# A helical minibinder against a Streptomyces ATPase domain protein

The target, a histidine kinase/HSP90-like ATPase domain-containing protein from Streptomyces, has this sequence: MTSTLGWYPTRTPGGFILHLSATPEHLRAVRGLVEQTLTGAGADGDLTHAAKLVLSELCGNAVRACGDFVPLVAELEAEPGDGGRPEAVWVRLHDPQGGVRPRASAGRMDDPYAESGRGLALVELLAPGWDTTLTPVGKQIRCRVPLPGA

The starting binder, 94 residues long, has this sequence: NKEELKELIDIGRPLLKQLLDLLDVAGDKKQVLKVVKAFKKMERNLKKAFKKIIKDSDDDDDELKDIFESVLKEMRKEFAKNVVKKLKEIEKQQ

Computed backbone of the complex, before any changes:
Amino acid sequence: MTSTLGWYPTRTPGGFILHLSATPEHLRAVRGLVEQTLTGAGADGDLTHAAKLVLSELCGNAVRACGDFVPLVAELEAEPGDGGRPEAVWVRLHDPQGGVRPRASAGRMDDPYAESGRGLALVELLAPGWDTTLTPVGKQIRCRVPLPGA
Amino acid sequence: NKEELKELIDIGRPLLKQLLDLLDVAGDKKQVLKVVKAFKKMERNLKKAFKKIIKDSDDDDDELKDIFESVLKEMRKEFAKNVVKKLKEIEKQQ
């Protein structure tokens, strides 16, 4: 692993925890880390690609909401099936939005992440039942990505 | 009533096929996402029609609900599988 400023991966059983600054270079590199991690775990290629798509869309949404260089924490966790081969992948992204700033409009609780035709359409399709949890310093979006078609 | 549910499902299957055909000819991610939004609209419309069938029926709501949700789940799984394959193809070409 290459240690660079704002890129701090930690390997976990079947996955990783990655603290990153959301630079364009890092957002390209996170897809490679997903590929390496899931290929090493024996994941099906369609499952691996679905996980990359979901994480990329979550990161893109975070940058649109919070700006460039936003500090993110990405988590990947392969869910083993029979024989140890992954049957699903948990993808989680923490960003600093949602725990720090009140909404501007009166009575509005709309999340700019919600129901974007280009931002969350694949998350909604590939990780049905995805969920968001507020934290003291932001929020975490949690996605279970099952093997597509299974 | 079970006949009305069967008719609804028989309407839904050709709609899924049309979306899969549109997906097959999509040339970029933007076009794929339009098809994904159309699938979501189809799901909403089928759910709305199902609610009307339940409201007008004396049939066992739990059995009909299980059948309907199973069919929707199968349609979603098939569609999601094809979306991932298509986006993989598009990324290879770029």

The site centers on a hydrophobic patch formed by the target's A50, L53, A121, L122, L125 and L126. The target's D46 and H49 border it, as do its C-terminal loop residues P148, G149 and A150. The binder covers this surface with helices 2 and 3. Every structure and outcome described here is computed, not measured. Each mutant is made from, and compared with, the best design so far.

## The center of the interface

The first mutant, K77→S with V84→M, is computed to be unfavorable. The binder's V84 nestles among the target's D46, H49, A50, L126 and P148, and methionine keeps these neighbors while also reaching L53. Serine at 77 forms a hydrogen bond to the backbone of target G149, but gives up the lysine's packing on G149 and A150. The salt bridge from binder K88 to target D46 also disappears. The longer methionine may displace helix 3, although the serine could also be responsible.

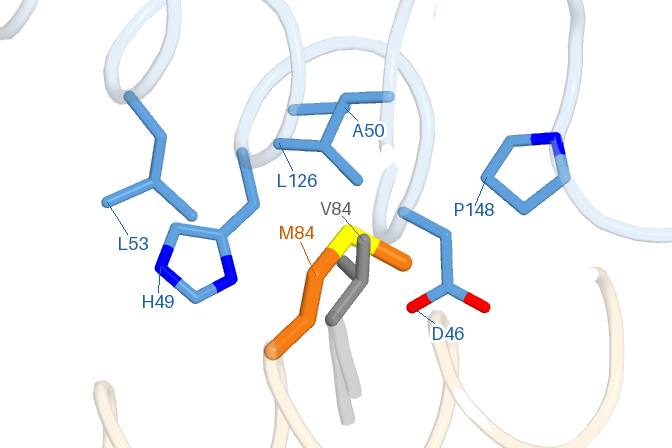
The binder's V84→M mutation among target D46, H49, A50, L53, L126 and P148, with the old side chain in gray, the new one in orange and target residues in blue. Each close-up shows one of several predicted models, with close polar atoms joined by dashes; the text counts only contacts that most of the models share.

Combining V84→F with L87→F is predicted to be severely damaging. The binder's L87 normally rests on target L53 and L122, one helical turn from V84. With phenylalanine at both positions, the binder can no longer be placed reliably. These rigid rings plausibly need more room than the surface offers.

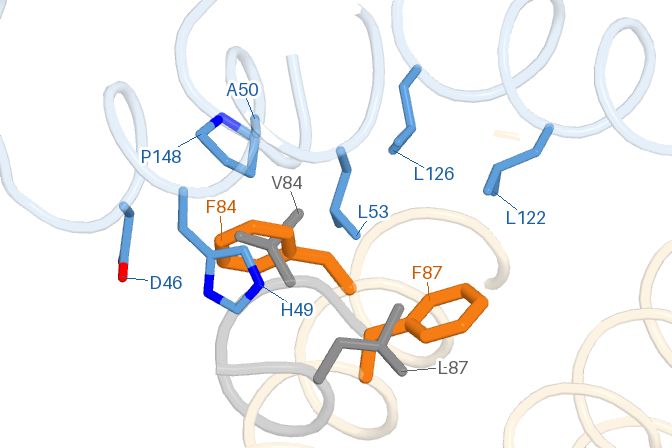
V84→F and L87→F beside target D46, H49, A50, L53, L122, L126 and P148.

The triple mutant K29→H, L33→A and A80→I is computed to be strongly unfavorable. Before the change, binder K29 only grazes target E57 and L122, while L33 lies against L122 and A80 against L125. Afterward, no dependable binding arrangement emerges. Shrinking L33 could leave a gap and enlarging A80 could push the helix away, but these effects cannot be separated.

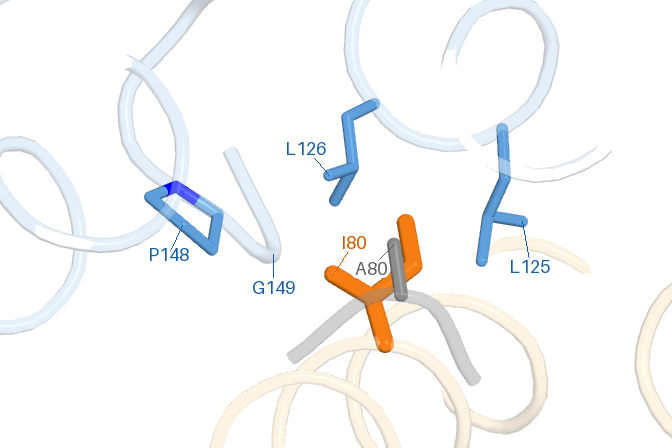
A80→I near target L125, L126, P148 and G149.

## The charged edges

K29→N together with K88→R is predicted to be advantageous, and this mutant becomes the best design so far. Asparagine at 29 makes no lasting contact with the target. Arginine at 88 preserves the lysine's salt bridge to target D46 and its packing on H49, and also reaches G45. Nearby, the binder's unchanged E91 now lies against H49 and pairs with target K52. Arginine's broad, flat charged group may seat this end of helix 3 better, though the change at 29 could contribute.

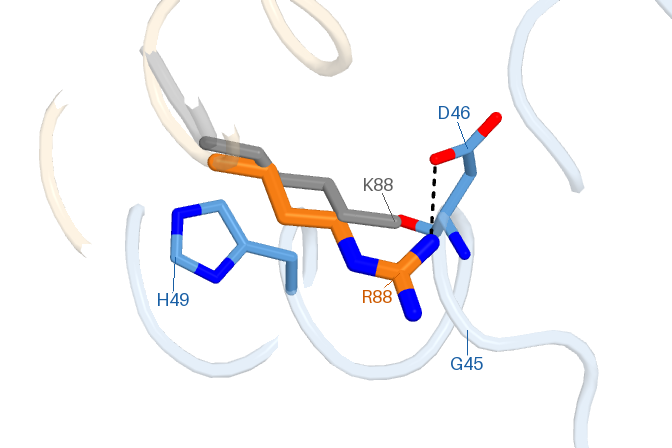
K88→R beside target G45, D46 and H49.

The combination of K37→D, V71→A and F79→M is predicted to be tolerated, with essentially no change, and is not carried forward. Binder K37 lies against target R118, bringing like charges together. Aspartate removes that repulsion but only brushes R118 and A121, forming no salt bridge. Methionine at 79 takes over the phenylalanine's contact with target L125, and position 71 stays clear of the target. Position 79 may therefore accept a flexible hydrophobic side chain in place of a ring.

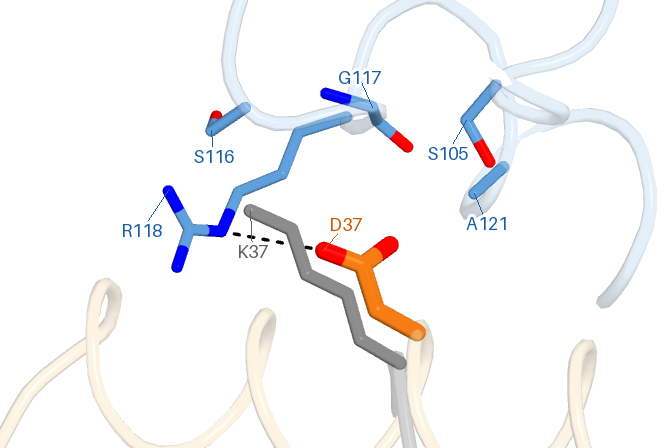
K37→D near target S105, S116, G117, R118 and A121.

A mutant carrying F39→L, A80→Y and E91→R is computed to be highly unfavorable. Binder F39 and A80 both touch target L125, while E91 forms salt bridges with target R31 and K52. The mutant's position on the target is uncertain, so its contacts cannot be read. Arginine at 91 would face positive charges, and tyrosine would demand far more space than alanine; either could account for the result.

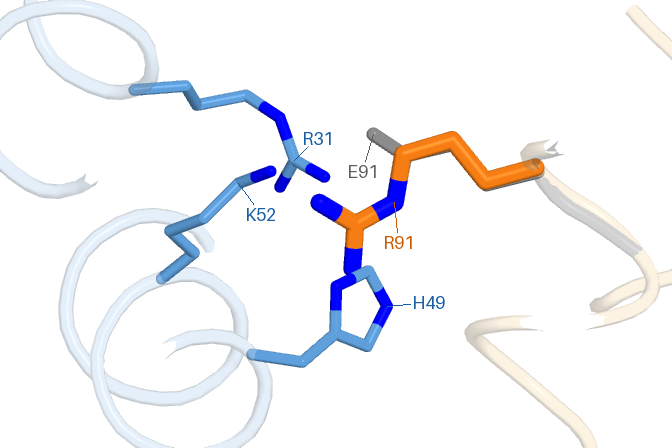
E91→R beside target R31, H49 and K52, with the mutant laid onto the earlier design's pose.

Pairing L33→I with E91→M is predicted to be very damaging. Isoleucine at 33 still meets target L122, and methionine at 91 still meets H49, but the salt bridges to R31 and K52 are gone. Binder V84 also loses target A50, and binder K37 moves off R118. The missing negative charge is the most evident explanation, although isoleucine's different branching may matter too.

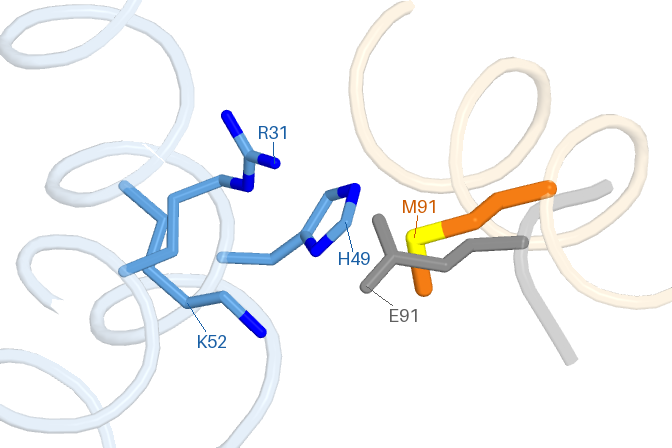
E91→M beside target R31, H49 and K52.

R88→W with E91→A is likewise computed to be strongly unfavorable, and yields no trustworthy complex. These binder positions supply the salt bridges to target D46, R31 and K52, and neither replacement carries a charge. The result suggests that hydrophobic bulk is a poor substitute for charge pairing at this edge.

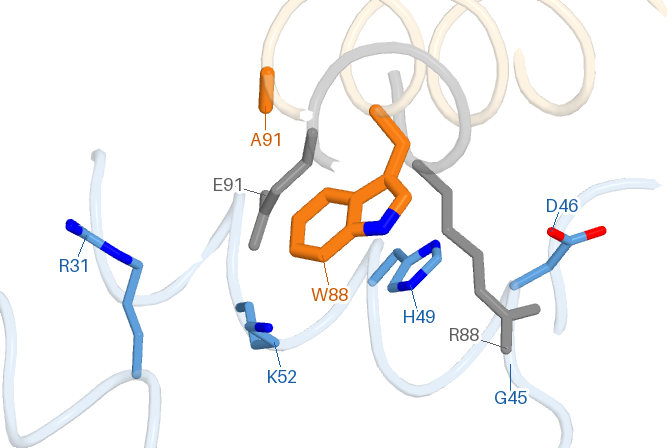
R88→W and E91→A near target R31, G45, D46, H49 and K52.

## Helices 2 and 3 along the hydrophobic patch

Introducing K81→Y and V84→W is predicted to be severely damaging. Binder K81 ordinarily lies along target P148 and G149, next to the pocket holding V84. With both aromatic residues present, the model finds no convincing placement for the binder. Tryptophan is probably too large for that pocket, though the tyrosine's share is unknown.

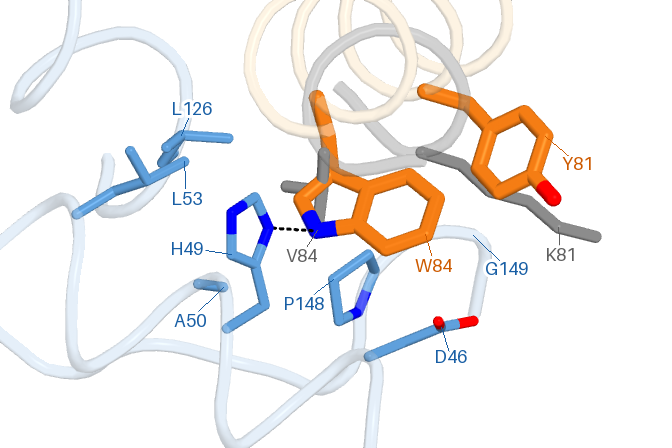
K81→Y and V84→W near target D46, H49, A50, L53, L126, P148 and G149.

On helix 2, N29→E with K37→D is computed to be highly unfavorable. Glutamate at 29 makes a glancing contact with target L122, where asparagine had none. Aspartate at 37 leaves target R118 and only skims A121. Since K37→D was tolerated in another combination, suspicion falls on the glutamate or on the two acids together. The original K29 lay near target E57, so repulsion is conceivable, but the contacts do not establish it.

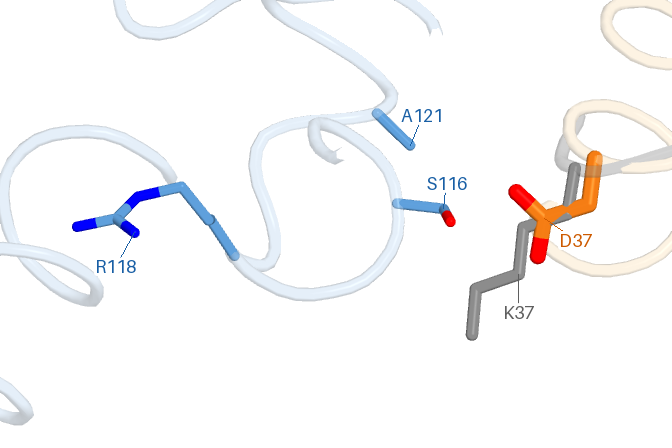
K37→D near target S116, R118 and A121.

The mutations F79→L, A80→V and V84→L are together predicted to be very damaging. Binder F79 and A80 both rest on target L125, with V84 in the adjoining pocket, and the mutant has no well-defined position on the target. All the replacements are hydrophobic, so the difficulty probably lies in shape. Even modest growth at 80 and 84 may keep helix 3 from lying close.

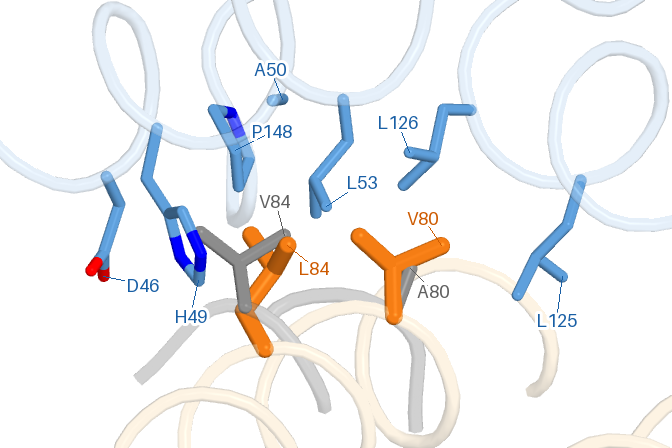
A80→V and V84→L near target D46, H49, A50, L53, L125, L126 and P148.

I11→A, K40→A and L87→M are jointly computed to be favorable, and are carried forward in the new best design so far. Position 11, on helix 1, does not engage the target. Binder K40, initially paired with target E124, by now scarcely reaches it, so alanine sacrifices little. Methionine at 87 contacts target L53 and L122, as leucine did, and binder K37 no longer sits against R118. A more adaptable side chain at 87 and relief of charge repulsion may both help, but no mutation can be credited alone.

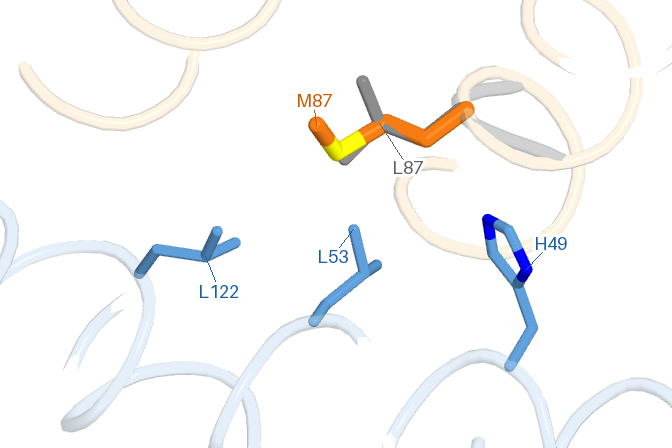
L87→M beside target H49, L53 and L122.

The mutant with A40→L and V83→Y is predicted to be severely damaging. Leucine at 40 gains contact with target A121 and E124. Where binder V83 touched only L125, tyrosine spreads over L53, L122, L125 and L126, and binder E91 gains a hydrogen bond to H49. However, binder L33 and M87 both lose target L122. The larger side chains appear to displace existing packing, so additional contacts need not mean a better fit.

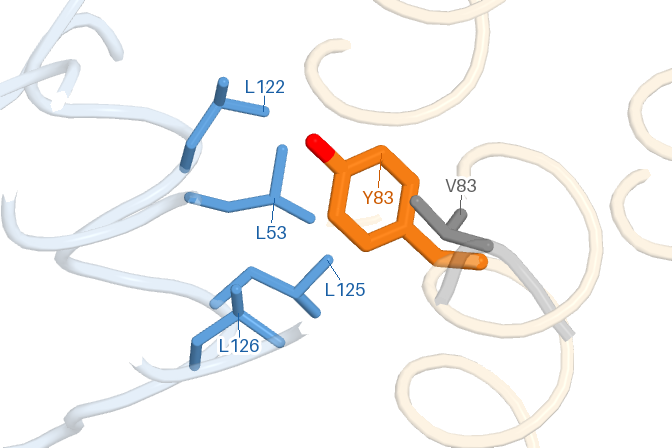
V83→Y among target L53, L122, L125 and L126.

## The target's C-terminal loop and the periphery

Changing K47→M, K81→H and V84→I is computed to be strongly unfavorable. Binder position 47 stays away from the target. Histidine at 81 retains target P148 and G149 and adds a hydrogen bond to D46, while isoleucine at 84 keeps all of valine's neighbors. The losses occur elsewhere: binder K77 leaves G149, M87 leaves L122, and E91 no longer pairs with R31. This pattern suggests a small shift along the whole of helix 3.

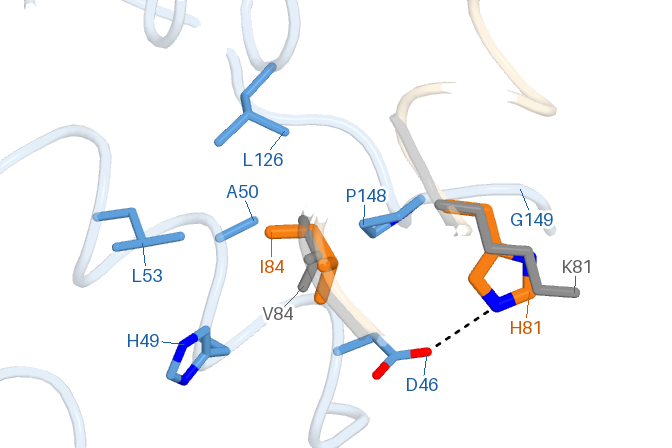
K81→H and V84→I near target D46, H49, A50, L53, L126, P148 and G149.

A80→V, K81→W and E91→D in combination are predicted to be highly damaging. Valine at 80 adds target P148 to its contact with L125, tryptophan keeps the lysine's loop contacts, and binder R76 gains a hydrogen bond to the backbone of L125. Meanwhile, binder V84 loses A50 and L126, and K77 loses G149. Aspartate at 91 touches H49 but pairs with neither R31 nor K52. It seems too short to reach them, and the added bulk at 80 and 81 may lift V84 partly out of its pocket.

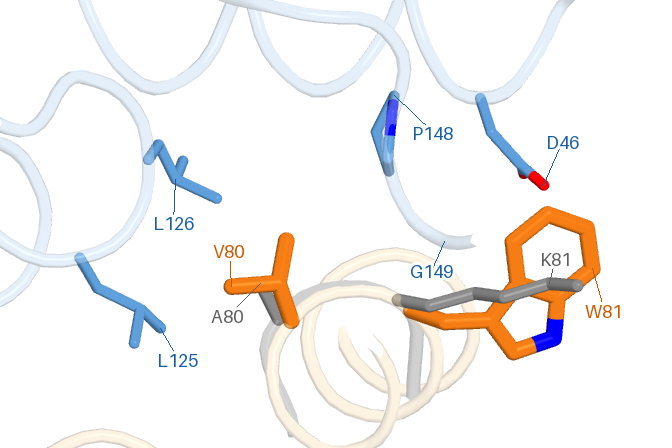
A80→V and K81→W near target D46, L125, L126, P148 and G149.

E4→K with E43→V is computed to be favorable, making this mutant the best design so far. Neither binder position, on helix 1 and helix 2 respectively, holds a persistent contact with the target before or after. The contacts do not explain the gain, which might reflect the binder's overall charge or its own fold.

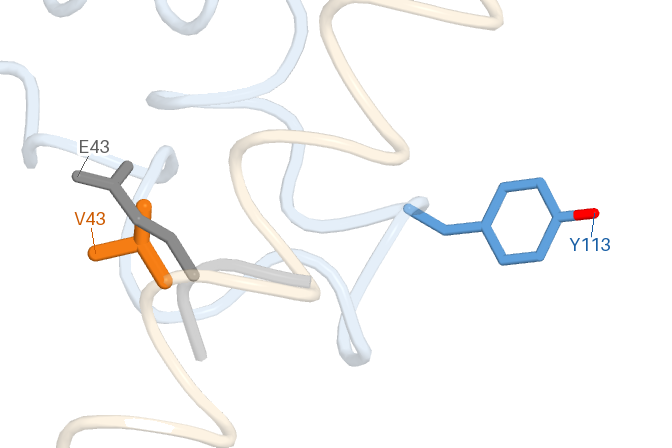
E43→V with target Y113.

The mutant L33→K with E91→K is predicted to be damaging. Lysine at 33 trades the leucine's packing on target L122 for a salt bridge with E57. Lysine at 91 loses the glutamate's links to R31, H49 and K52, and places a positive charge close to K52. The new salt bridge apparently does not repay these losses. The contacts leave unexplained why the setback is smaller than with L33→I and E91→M.

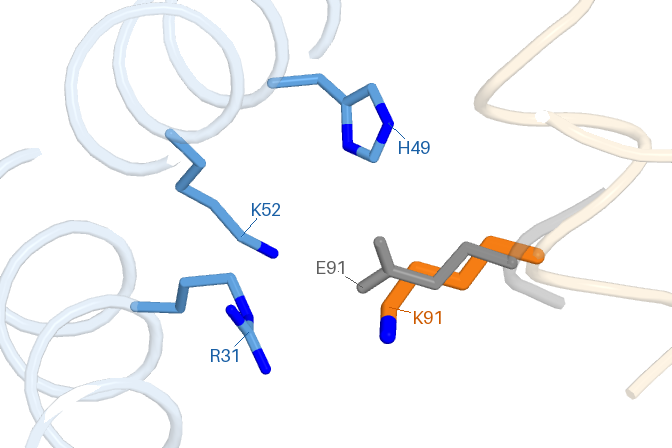
E91→K beside target R31, H49 and K52.

## The complete interface

The best design overall carries E4→K, I11→A, K29→N, K40→A, E43→V, L87→M and K88→R. It is computed to be far more favorable than the starting binder, and its interface is predicted with confidence.

Its sequence is: NKEKLKELIDAGRPLLKQLLDLLDVAGDNKQVLKVVKAFAKMVRNLKKAFKKIIKDSDDDDDELKDIFESVLKEMRKEFAKNVVKKMREIEKQQ

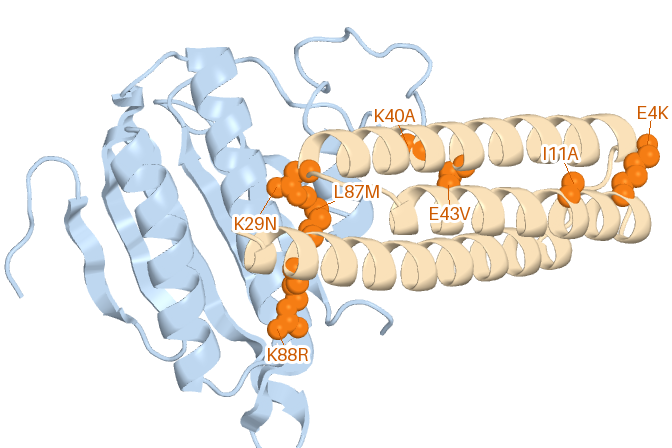
The whole final complex, with the target in pale blue, the binder in pale orange and side chains that differ from the start as orange spheres.

The predictions favor a closely fitted hydrophobic center. Binder L33 covers target L122, while V36, F39, F79, A80 and V83 gather around L125. M87 rests on L53, and V84 fills the pocket formed by D46, H49, A50, L126 and P148. Small side chains appear best at 80, 83 and 84: every mutant that enlarges one of them fares worse, though always alongside other mutations. Methionine appears acceptable at 79 and 87.

At the edges, the predictions favor lysines at 77 and 81 along the target's C-terminal loop, arginine at 88 opposite D46, and glutamate at 91, long enough to reach both R31 and K52. They argue against aromatic bulk at 80, 81, 83, 84 and 87, against shortening, neutralizing or reversing the acid at 91, and against new contacts that come at the expense of packing on L122.